# Designing a nanobody against a TfoX N-terminal domain-containing protein

The target is a TfoX N-terminal domain-containing protein from Tersicoccus.

Target sequence, possibly a single domain of the protein: MGSGAELFERIAGDVATGPGVTRGRMFHAPDLRVHGKVFAFVGRDGRLIVKLPPERVQQVLAEGEGDLVELGGRRMREWVGLCGAASGDGAPDGAAAEGPGAGTGVERRWRAAVDDACAYVRRLHEP

Starting nanobody, numbered sequentially along the chain: QVQLQESGGGLVQAGGSLTLSCAVSGLISDVIATGWFRQAPGKEREFVAAIDYIYLRTYYTDSVKGRFTISRDNAKNTVFLQMNSLKPEDTAVYYCAALDIDTDGDVGDESAYDYWGQGTQVTVSS

All structures and outcomes here are computed, with each change judged from a predicted interface and nothing measured.

## Y53→F + D104→R

The binder's Y53, in CDR2, rests against target G72, while its D104, in CDR3, only grazes target R33. What happens when the first loses its hydroxyl and the second reverses its charge?

The prediction is essentially unchanged, and the starting design remains the incumbent. F53 touches target L71 as well as G72, and the backbones of binder I28 and V31 gain hydrogen bonds to target R74. R104 hydrogen-bonds to target T22 but also lies against the positive R33, so repulsion may offset the added contacts.

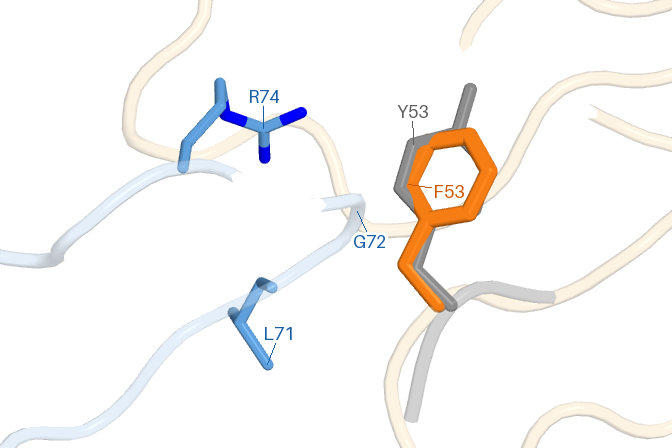
Y53→F near target L71, G72 and R74, with the old side chain in gray, the new one in orange and target residues in blue. Only one of the repeated predictions is pictured each time, with dashes for its possible hydrogen bonds; the text counts only contacts that most of the models share.

## R57→P

In CDR2, the binder's R57 hydrogen-bonds to the backbone of target F27. How does a proline fare here?

It brings a large predicted loss, and the mutant cannot be placed reliably on the target. Proline cannot donate that hydrogen bond, and its ring restricts the backbone, which may distort the neighboring stretch of CDR2.

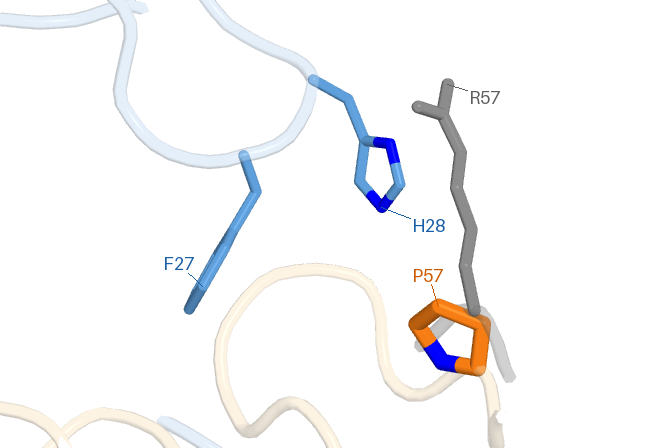
R57→P with target F27 and H28.

## Y59→Q + D106→F

The binder's Y59, in CDR2, brushes target F27, and its D106, in CDR3, brushes target H28. What follows from removing one aromatic ring and introducing another?

The predicted loss is large, with no dependable binding position. Such faint original contacts do not explain it. Either residue might support the shape of the binder's loops, but the pair leaves open which replacement is responsible.

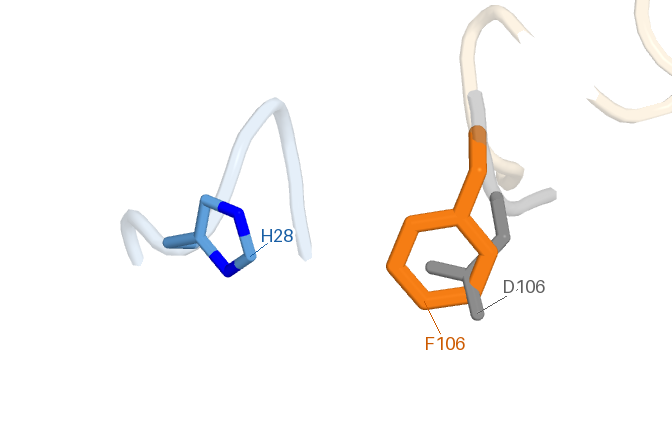
D106→F beside target H28.

## D30→I + I54→F

The binder's D30, in CDR1, lightly touches target M76 and W79. Its I54, in CDR2, nestles among target M26, F27, F41 and L71. What does more hydrophobic bulk at both positions do?

This mutant shows a predicted loss. I30 makes no consistent target contact, and F54 reaches target G43 but gives up F27. Binder R57 loses its hydrogen bond to F27 and binder I101 leaves target M26, although a few contacts form elsewhere. The ring may fit the hydrophobic patch poorly, but its effect cannot be separated from that of I30.

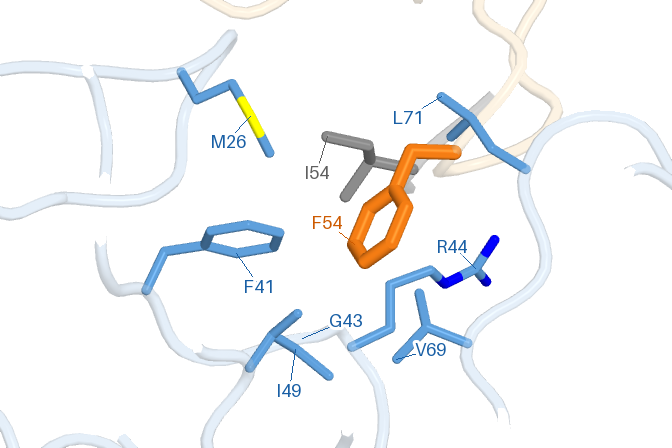
I54→F among target M26, F41, G43, R44, I49, V69 and L71.

## I54→M

Here the binder's I54 changes alone. How does a flexible methionine compare against target M26, F27, F41 and L71?

The result is a predicted loss. M54 touches the same residues, while binder R57 again loses its hydrogen bond to target F27. The patch probably prefers the compact, branched shape of isoleucine, so hydrophobic character alone seems insufficient.

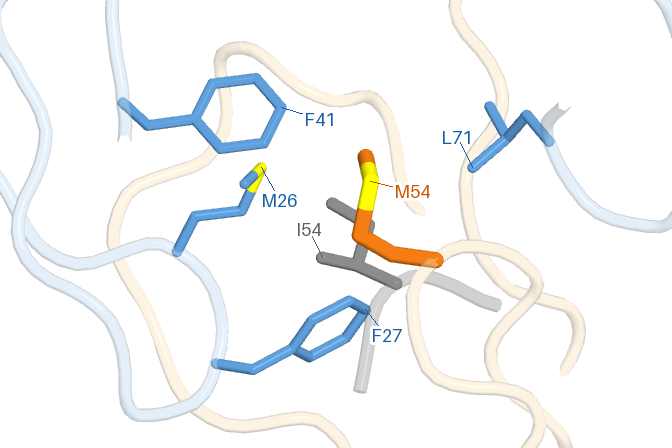
I54→M with target M26, F27, F41 and L71.

## A33→Q + Y55→M

The binder's A33, in CDR1, sits against target F27. Its Y55, in CDR2, lies across target F27, A29, G43 and R44 and hydrogen-bonds to the backbone of V42. What is the effect of enlarging the alanine and replacing the tyrosine?

A large predicted loss follows, and no trustworthy complex emerges. Methionine has neither the flat ring nor the hydroxyl of tyrosine, and glutamine may crowd target F27. Either could account for the result.

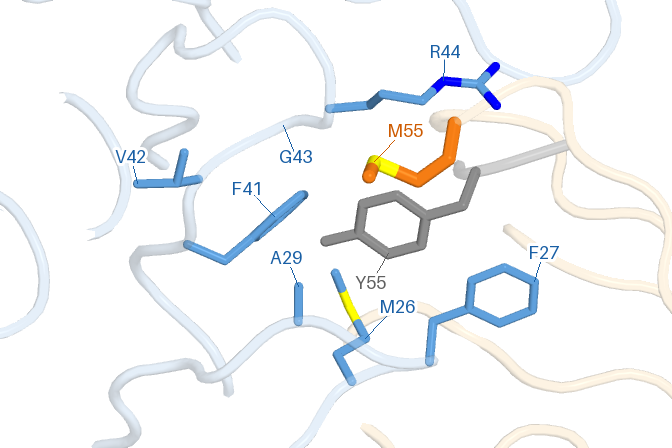
Y55→M with target M26, F27, A29, F41, V42, G43 and R44.

## D104→S

The binder's D104 makes only glancing contact with target R33. What changes with a small, neutral serine?

The mutant is predicted to be level with the incumbent, which stays. S104 hydrogen-bonds to target R33, while binder R57 loses its bond to target F27. These may balance out, or neither may matter much.

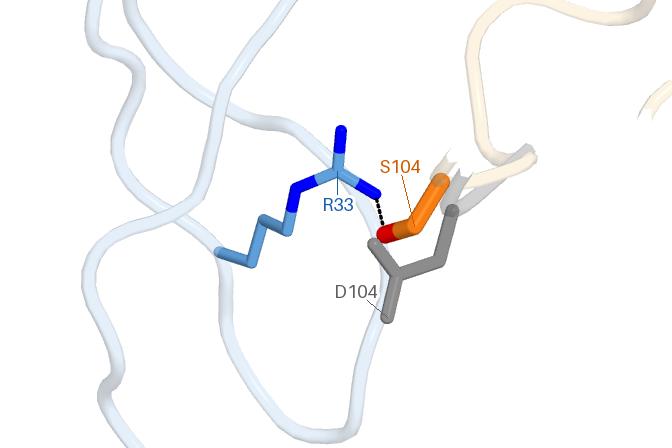
D104→S beside target R33.

## S29→D

In CDR1, the binder's S29 just reaches target M76. What does a negative charge do here?

It yields a predicted gain, and this mutant becomes the incumbent. D29 forms a salt bridge with target R74, while the binder's framework R72 loses its hydrogen bond to the backbone of target G72. Pairing an acid with the positively charged target loop is the likely benefit.

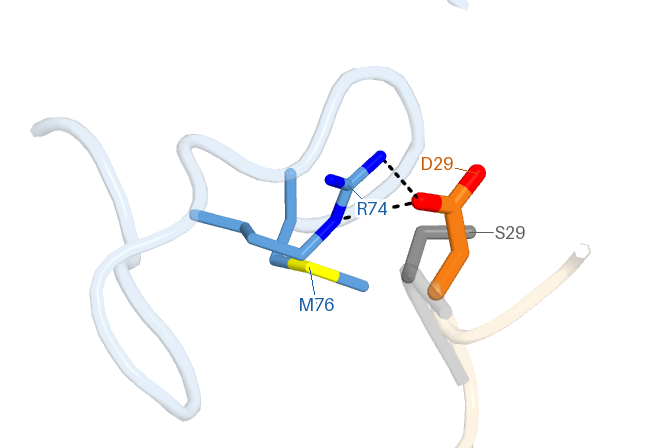
S29→D near target R74 and M76.

## D30→E + D102→N

The binder's D30 now only skims target W79. Its D102, in CDR3, hydrogen-bonds through its backbone to target R33, leans on K37 and bonds to the backbone of V38. What comes of lengthening one acid and neutralizing the other?

Together they give a predicted gain, and both join D29 in the incumbent. E30 makes a salt bridge with target K51 and a hydrogen bond to W79, while N102 keeps the contacts of the aspartate. Binder Y53 also reaches target L71, and binder R72 recovers its bond to target G72. Glutamate's longer reach is a plausible cause, though neither replacement is tested alone.

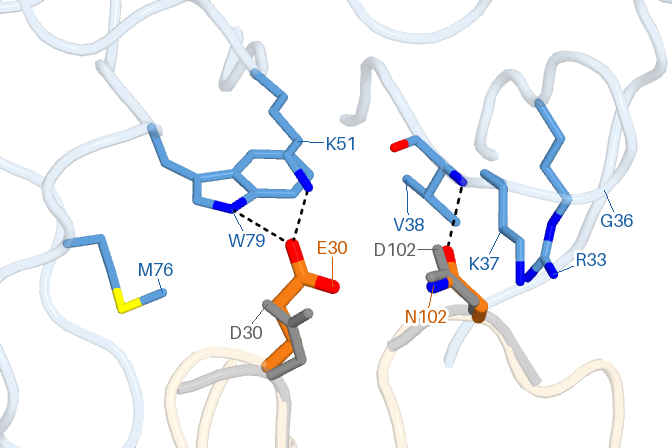
D30→E and D102→N with target R33, G36, K37, V38, K51, M76 and W79.

## I32→V + L99→R

The binder's I32, in CDR1, contacts target M26 and F27, whereas its L99, in CDR3, has no regular partner on the target. How does the design respond to a smaller residue at 32 and a long, charged one at 99?

The pair produces a predicted gain and is carried forward in the incumbent. V32 keeps only target F27, and R99 now lies against it too. Binder Y55 shifts from target A29 to M26, binder R57 meets target H28, and binder I101 loses touch with target V38. Arginine can stack well against an aromatic ring, so a better enclosure of F27 may be the reason, but the credit belongs to the pair.

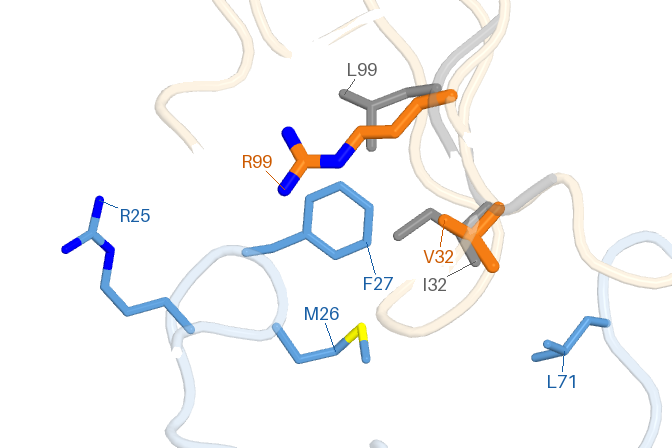
I32→V and L99→R with target R25, M26, F27 and L71.

## I54→A + R57→Y

The binder's I54 still sits among target M26, F27, F41 and L71, and its R57 now rests on target H28. What do alanine and tyrosine make of these sites?

They cause a large predicted loss. Y57 keeps target H28 and adds contact and a hydrogen bond with R44, but A54 retains only a faint touch on L71. Binder V32 and Y55 both come off target F27, and Y55 also trades M26 for A29. Binder R72 and R99 end up near like charges, target R74 and R33 respectively. Emptying the hydrophobic patch probably unsettles the interface, though Y57 may contribute.

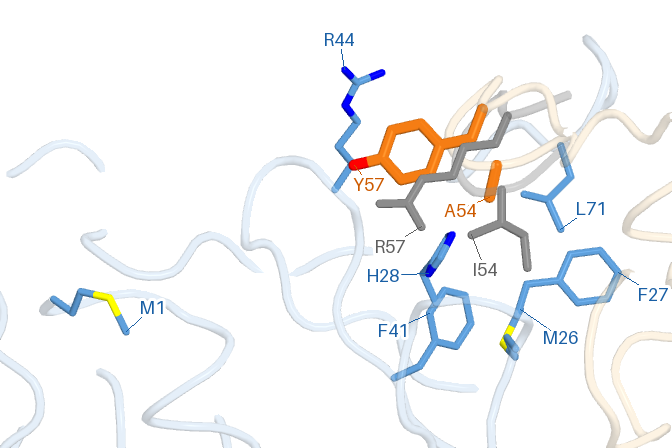
I54→A and R57→Y with target M1, M26, F27, H28, F41, R44 and L71.

## I101→V

In CDR3, the binder's I101 spans target M26 and W79. What difference does one carbon fewer make?

Trimming it leads to a predicted loss. V101 keeps target M26 but no longer reaches W79, and binder Y55 slips from target M26 back to A29. The full length of isoleucine appears necessary to bridge this hydrophobic surface.

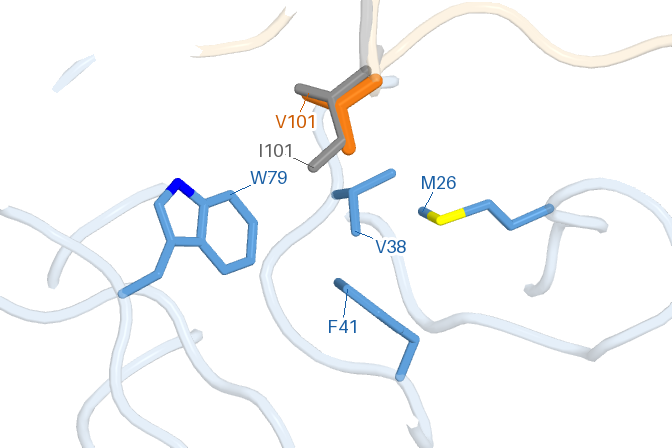
I101→V with target M26, V38, F41 and W79.

## D29→L + N102→D

In the incumbent, the binder's D29 now touches target R74 and M76 only lightly, and its N102 engages target R33, K37 and V38. What happens if 29 turns hydrophobic and 102 returns to aspartate?

The combination registers a predicted loss. L29 and D102 have the same contacts as the residues they replace, so these do not explain it. Elsewhere, binder Y55 moves from target M26 to A29, and the binder's framework N74 loses target G73. Removing the negative charge near target R74 could matter even without a firm salt bridge, but so could the reversion at 102.

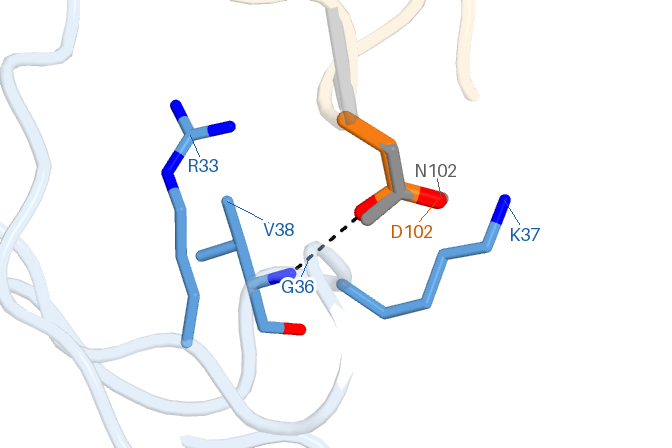
N102→D with target R33, G36, K37 and V38.

## Y59→F + I101→P

The binder's Y59 has marginal contact with target F27, and its I101 lies against target M26 and W79. How do phenylalanine and proline fare in their places?

This mutant suffers a large predicted loss and finds no credible position on the target. Proline shortens the side chain at 101, as valine does, and also constrains the CDR3 backbone. Yet both mutants that alter Y59 lose a reliable placement, so its hydroxyl may matter too.

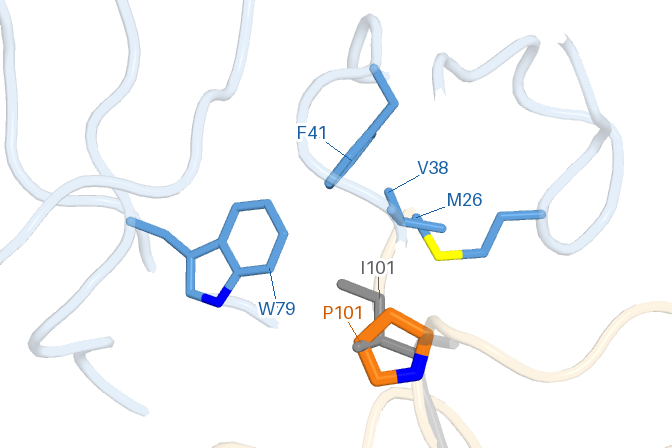
I101→P with target M26, V38, F41 and W79.

## V31→I

The binder's V31, in CDR1, makes no lasting contact with the target. What does one extra carbon do?

No appreciable change is predicted, and the incumbent stands. I31 hydrogen-bonds to target R74 through its backbone, which suggests that the larger side chain itself adds little.

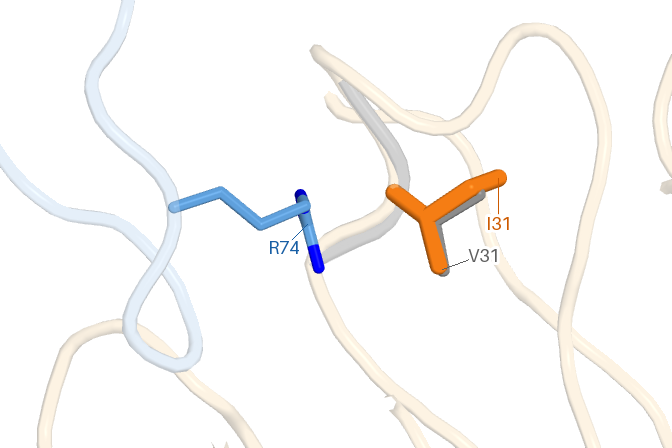
V31→I near target R74.

## The overall best design

The best design carries S29→D + D30→E + I32→V + L99→R + D102→N. It shows a large predicted gain over the start, and its interface is modelled with confidence.

Final sequence: QVQLQESGGGLVQAGGSLTLSCAVSGLIDEVVATGWFRQAPGKEREFVAAIDYIYLRTYYTDSVKGRFTISRDNAKNTVFLQMNSLKPEDTAVYYCAARDINTDGDVGDESAYDYWGQGTQVTVSS

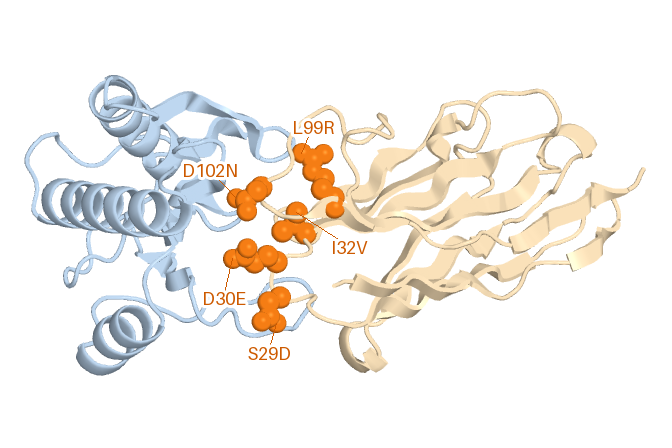
The whole final complex, with the target in pale blue, the binder in pale orange and the side chains that differ from the start as orange spheres.

## What this target wants from a binder

The predictions favor a close-fitting hydrophobic center around target M26 and F27. Binder V32, A33, D52, I54, Y55 and R99 surround F27. A branched isoleucine at binder 54 suits the patch extending to target F41 and L71, and another at 101 links target M26 to W79. Tyrosine at binder 55 offers both a broad ring and a hydrogen bond to the backbone of target V42.

Around that center, the predictions favor acids in CDR1: aspartate at binder 29 near target R74, and glutamate at 30 reaching target K51 and W79. Binder 102 engages target R33, K37 and V38, with asparagine present in the best design. Binder positions 31, 53 and 104 appear tolerant of the replacements tried.

The predictions disfavor reshaping binder 54, shortening 101 and placing proline at 57. Proline at 101, hydrophobic residues at 29 or 30, and changes to binder A33, Y55, Y59 or D106 also call for caution, although each accompanies a predicted loss only as part of a pair.